User: A phenylalanine on one of the target's helices sits among several binder side chains. The target is an ester cyclase from Nocardia, possibly just one domain, and the binder is a 79-residue minibinder.

Target: MTPRGVLTDRAAIRERYVELFDGLTEDKFEVLSRYYGENFFIDESHWYGRATGMFLGIPGGNRPVDFRVLHVCELRDGRMSKEQVWLDTAAIMQQLAPAQ

Starting binder: SMSPEEVLKLFDKTKGNSARAIRELSHLVTGGPFVKLRKMPLKERLKFLKKAKKHVEGDPYLTIAIDVMIEKVERKLKQ

Backbone model:
Amino acid sequence: MTPRGVLTDRAAIRERYVELFDGLTEDKFEVLSRYYGENFFIDESHWYGRATGMFLGIPGGNRPVDFRVLHVCELRDGRMSKEQVWLDTAAIMQQLAPAQ
Amino acid sequence: SMSPEEVLKLFDKTKGNSARAIRELSHLVTGGPFVKLRKMPLKERLKFLKKAKKHVEGDPYLTIAIDVMIEKVERKLKQ
């Protein structure tokens, strides 16, 4: 599992959305802070849901999981030109740790 | 949070030139209000996703996210 950074490769972007949609099922999304500019937005939120599939290389086991997520996105001509997503990976890994 | 139809109306009203409109649509298709999308029947959800894809034409992130979701819905419809 690696920290997320900027993804610009089409295949890499697709792979991340597949992992997200296959691995997690959202129940609630609570906005903590939002900032909008002319050519960017920043969204800090707390995500709540379940790990209904494999996520970050860990079987989710349909376990509840919650974590802070930060989106920092640049816009150009009404489209996202750069998307950065920062997850609280430590919190996710702690909640999805195998029972040993 | 905004309903799927409210998000599209915001996007239409701003002509896609609003950071808020883009954020709301991004959240709708990638995670947030998809609780509301999950409650839509599959055929209705597919119709909505195809409509949303037209609104984001040229966006390399949202187009890919919507295509992945469309593929998942289409697979379920074939089952």

How do they meet?

Model: That phenylalanine is target F21, touched by binder T30, V68, M69 and K72. The binder's second and fifth helices supply most contacts. All structures and binding changes here are computed, not measured. Each mutant is compared with the reference, the best design so far.

User: In the model, does A19->M/Y61->Q tighten or loosen the complex?

Model: It loosens the modelled complex greatly. Binder M19, in helix 2, adds target F40, F41 and L75 to alanine's Y36 contact. But binder Y61, in helix 5, lies against target I13 and M80 through E83, and glutamine keeps only I13, its backbone hydrogen bond moving from target L7 to M1. Losing the broad ring plausibly outweighs the gains.

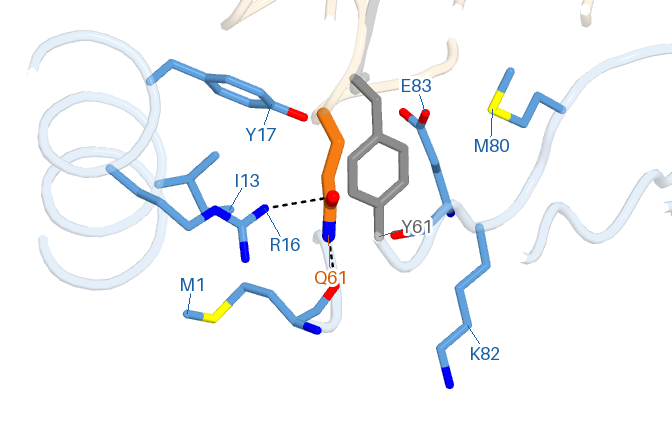
Binder Y61->Q near target I13, M80 and K82, with the old side chain gray, the new orange and target residues blue. The close-ups each come from a single predicted structure, whose polar contacts are dashed; the text follows the consensus of the predictions, so the two can differ.

User: Would I regret ordering R20->A/Y61->P?

Model: Probably; predicted binding gets worse. Binder A20 loses arginine's contact with target Y36. Binder P61 retains just target M80 and E83, without the hydrogen bond to L7. Either shortened side chain could be responsible.

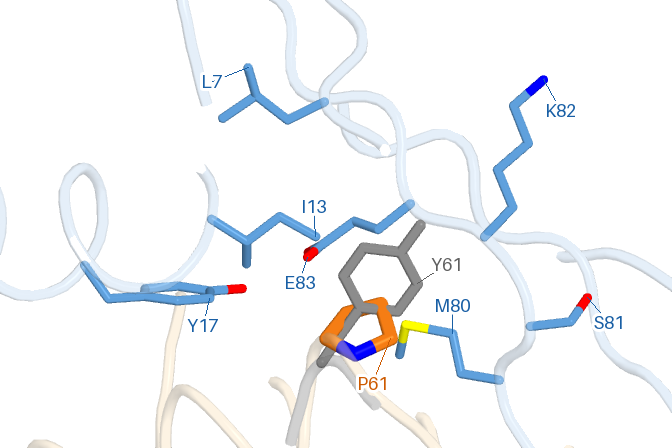
Binder Y61->P beside target I13, M80 and E83.

User: Is binding gained or reduced with A19->F/G58->R?

Model: Reduced, by prediction. Binder F19 trades target Y36 for N39, F40 and L75. In the loop, binder R58 brings positive charge near target R79, and binder E57 loses its backbone hydrogen bond to that arginine. Repulsion or an awkwardly large ring could explain it.

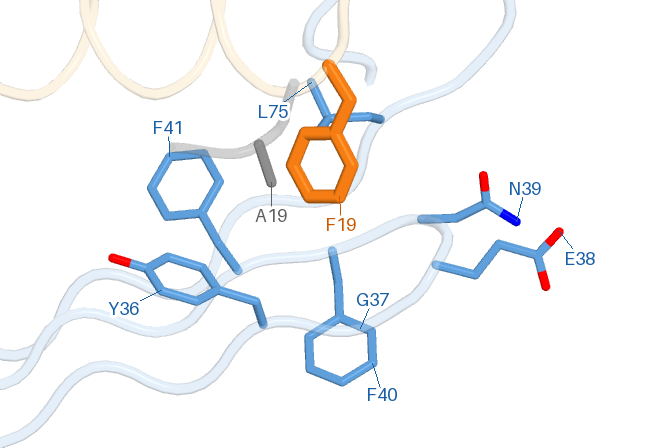
Binder A19->F near target Y36, F40 and L75.

User: How does A19->I/E57->K change affinity?

Model: It is expected to lower it. Binder I19 keeps target Y36 and adds F41 and L75, while binder K57 preserves the backbone bond to target R79. The contacts don't explain the decline, though replacing an acid with lysine near an arginine may be unfavourable.

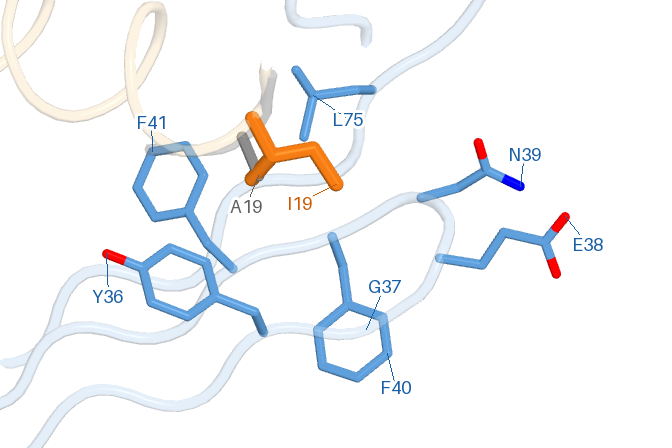
Binder A19->I near target Y36, F41 and L75.

User: Predict the outcome of V35->L/A65->V on complex formation.

Model: It is predicted to be disfavoured, so the starting design remains the reference. Binder L35, in helix 3, rests on target D27, which valine only grazes. Binder V65 adds target F21 to alanine's Y17 contact. More contact evidently needn't help; perhaps a branched side chain crowds those rings.

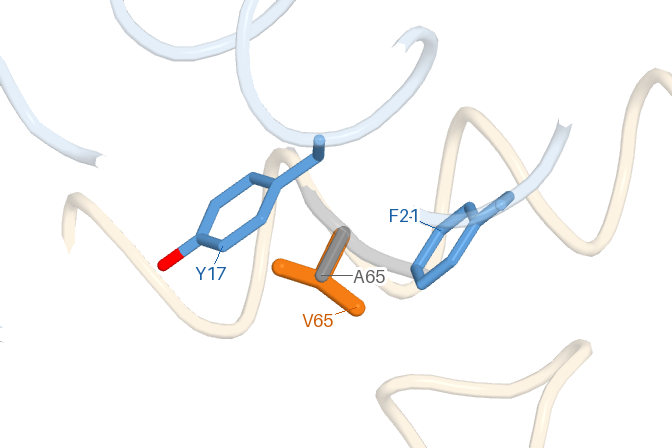
Binder A65->V beside target Y17 and F21.

User: Does P33->G/F34->Q tighten or loosen the complex?

Model: It tightens the modelled complex, and this mutant becomes the reference. In helix 3, binder G33 only skims target E26, as proline does. Binder Q34 keeps E26 but drops phenylalanine's contact with target T25, and binder V35 now meets E26. The contacts offer no clear reason, but a flexible backbone and polar side chain may suit this acidic edge.

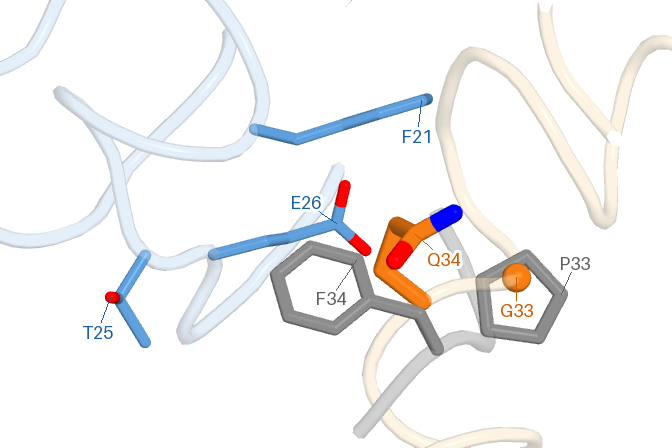
Binder P33->G/F34->Q near target F21, T25 and E26.

User: Is H27->Q/G32->L something I'd regret ordering?

Model: Not really; predicted binding is about the same, and the reference stays. Binder H27 hydrogen-bonds to target R34 and D43; glutamine keeps the R34 bond and touches target F29. Binder L32 exchanges glycine's backbone bond to target E26 for contact with L20, F29 and W47. Polar losses and hydrophobic gains may cancel.

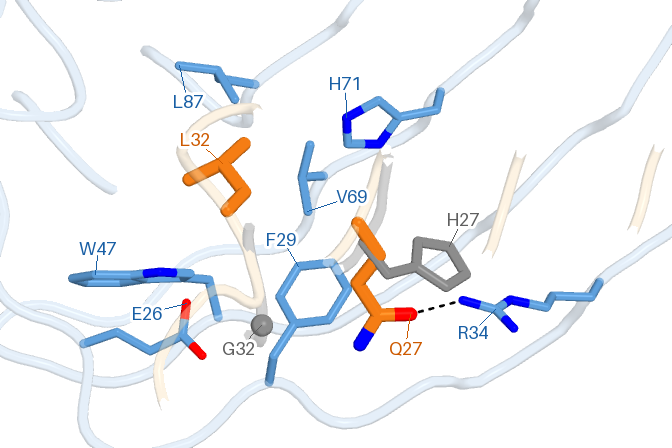
Binder H27->Q/G32->L near target F29, R34 and W47, with the old binder overlaid on the new pose.

User: Is binding gained or reduced with R23->M/P60->I?

Model: Gained, in the prediction, so both mutations join the reference. Binder M23 keeps arginine's contacts with target Y36 and F41 and adds R34 and D43. A flexible, neutral chain plausibly suits aromatic rings bordered by positive charge. Binder I60 settles against target R10 and I13, whereas proline hardly reaches the surface. Either could supply the gain.

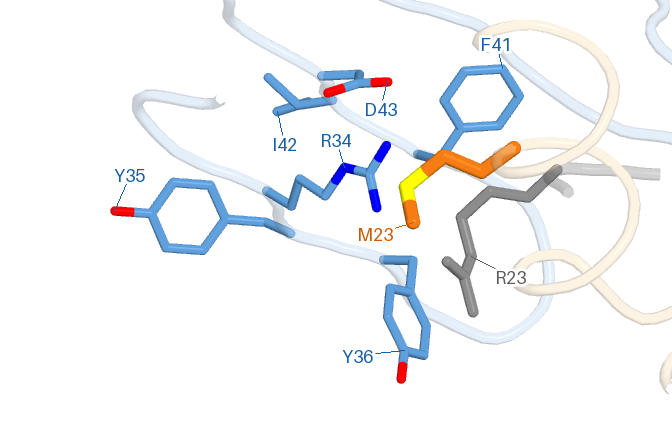
Binder R23->M among target R34, Y36, F41 and D43.

User: What does R20->F/I22->S do to affinity?

Model: It is expected to lower it sharply. Binder F20 touches target Y36 just as arginine does. Binder I22, however, nestles against target F41, L75 and M80, and serine reaches only F41. Leaving that hydrophobic patch poorly covered is the likelier cause.

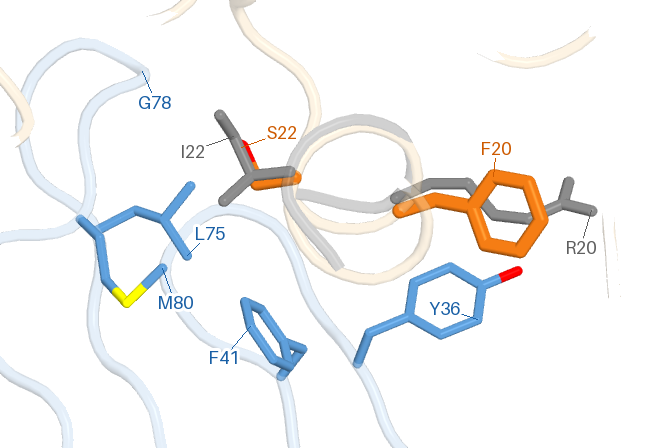
Binder R20->F/I22->S near target Y36, F41, L75 and M80.

User: What is the outlook for complex formation with Y61->F/I64->T?

Model: It is predicted to be essentially unaffected, so the reference stands. Binder F61 loses the hydrogen bond to target L7 but keeps all of tyrosine's packing. Binder T64 retains isoleucine's contacts with target R10, I13, R14 and Y17 and adds a hydrogen bond to R10. The ring at 61 seems more important than its hydroxyl, although the new bond could mask a loss.

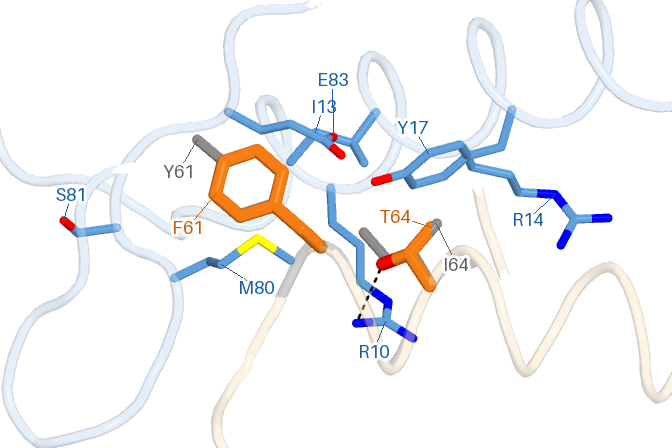
Binder Y61->F/I64->T near target R10, I13, Y17 and M80.

User: Is the complex tighter or looser with S1->R/D59->I?

Model: Much looser, as modelled. Binder R1 keeps serine's contact with target F29 and adds a hydrogen bond to its backbone. Binder I59 still touches target M80 but loses aspartate's hydrogen bond to that backbone and its contact with target R79. The aspartate probably anchors this loop in a way isoleucine cannot.

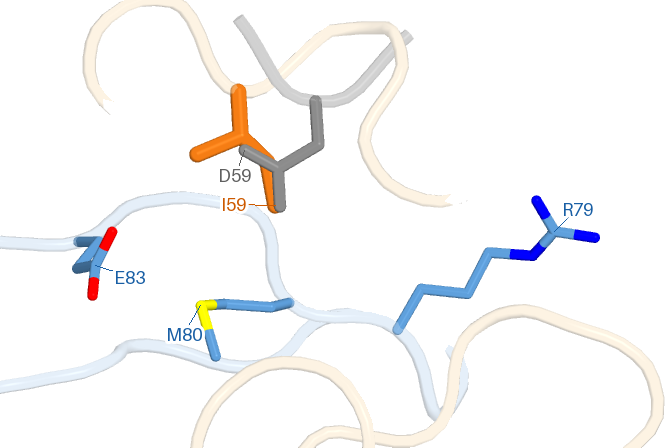
Binder D59->I beside target R79, M80 and E83.

User: Binding-wise, would I regret E24->K/E57->L?

Model: Probably; computed binding worsens. Binder E24 forms a salt bridge with target R34, and lysine puts a like charge there instead. Binder L57 loses glutamate's backbone bond to target R79 and finds no lasting contact. Both mutations remove acids near arginines, so either may hurt.

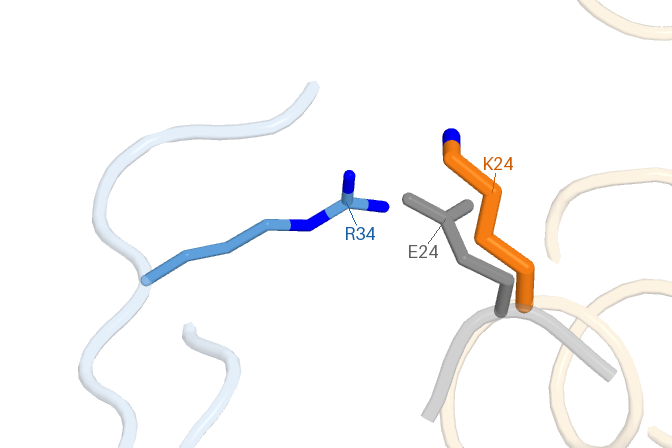
Binder E24->K beside target R34.

User: Does V29->W/V68->D gain or reduce binding?

Model: It reduces predicted binding greatly. Binder W29, like valine, only brushes target F21. Binder V68 sits against target R14, V18 and F21, and aspartate all but loses those contacts. A charge is probably unwelcome on this largely nonpolar patch, even with an arginine nearby.

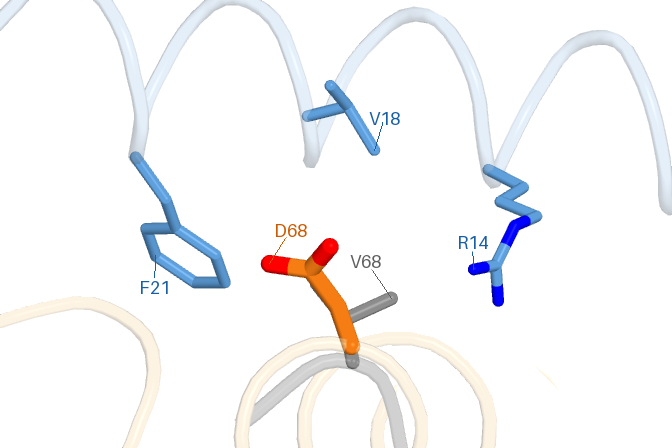
Binder V68->D near target R14, V18 and F21.

User: How does S1->I/G31->K affect affinity?

Model: It is expected to lower it. Binder I1 keeps serine's contact with target F29. Binder G31 scarcely meets target W47 and H71, whereas lysine reaches F29 and H71 and forms a salt bridge with target E83. Those gains don't explain the result, though binder V35 loses its backbone bond to target E26, so the added bulk may disturb the neighbouring helix.

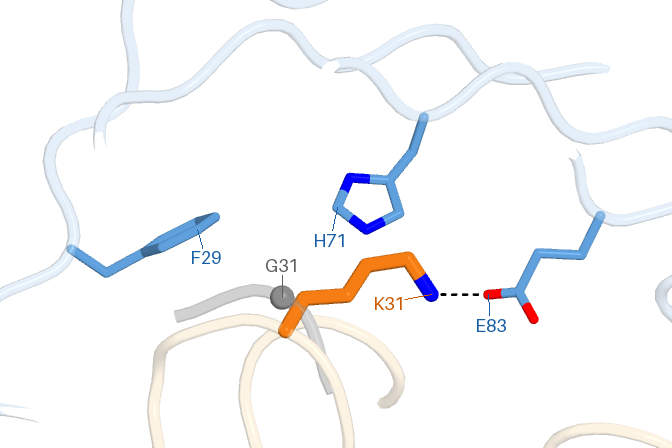
Binder G31->K near target F29, H71 and E83.

User: Predict how M23->R/V68->I affects complex formation.

Model: It is predicted to be disfavoured. Restored binder R23 keeps target Y36 and F41, but loses methionine's packing against R34 and D43 and puts positive charge near R34. Binder I68 adds target Y17 to valine's contacts. This fits a preference for methionine at 23, although the isoleucine could also contribute.

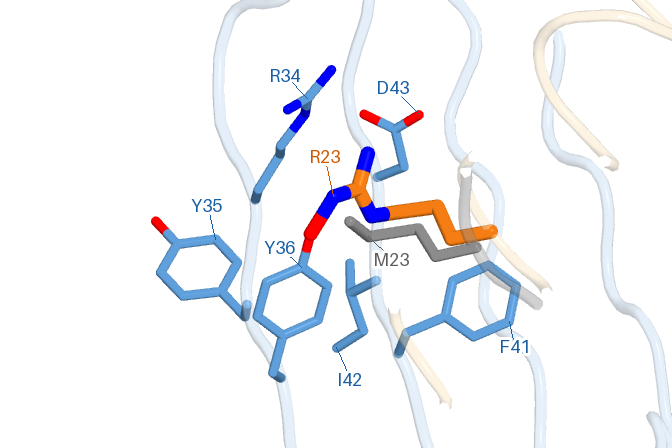
Binder M23->R among target R34, Y36, F41 and D43.

User: Does R20->M/V29->E tighten or loosen the complex?

Model: It loosens the modelled complex greatly. Binder M20 preserves arginine's contact with target Y36. Binder E29, unlike the barely engaged valine, presses against target Y17 and F21 and hydrogen-bonds to Y17, but approaches the like charge of target E83. Binder T30 also loses Y17. Lodging an acid between rings and another acid probably costs more than the bond returns.

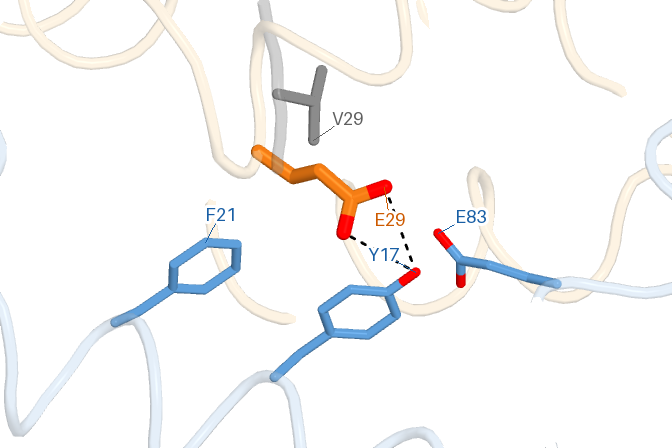
Binder V29->E near target Y17, F21 and E83.

User: Which design comes out best, and what does this target want?

Model: The best carries P33->G/F34->Q and R23->M/P60->I. It is predicted to bind far better than the start, with a confidently modelled interface.

Final binder: SMSPEEVLKLFDKTKGNSARAIMELSHLVTGGGQVKLRKMPLKERLKFLKKAKKHVEGDIYLTIAIDVMIEKVERKLKQ

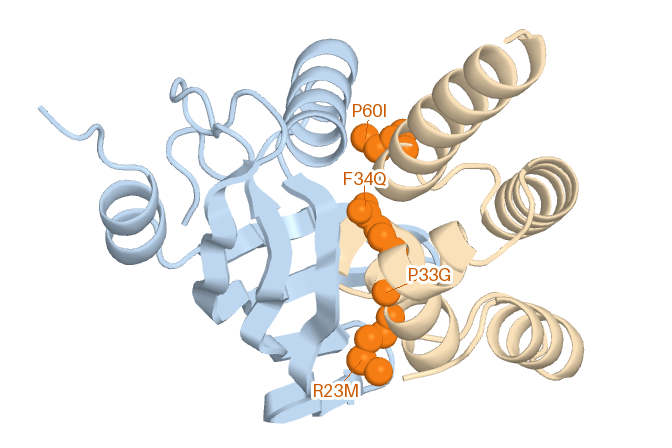
The whole final complex, with the target pale blue, the binder pale orange and side chains differing from the start as orange spheres.

Because mutations come in pairs, individual preferences are inferences. The predictions favor hydrophobic coverage of the target's nonpolar patches: binder I22 on target F41, L75 and M80, an aromatic ring at binder 61 against target I13 and M80 through E83, and binder V68 on target V18 and F21. Binder M23 suits target Y36 and F41, I60 extends coverage to target R10 and I13, and position 64 accepts isoleucine or threonine.

Around these, they favor binder acids near target arginines: E24 by R34, and E57 and D59 by R79, with D59 bonding to the target's M80 backbone. Binder G33 and Q34 suit the edge at target E26.

They argue against positive charges near target R34 or R79, acids at binder 29 or 68, and a small polar residue at binder 22. Enlarging binder A19, G31 or A65 adds contacts, yet every mutant doing so is predicted to bind worse.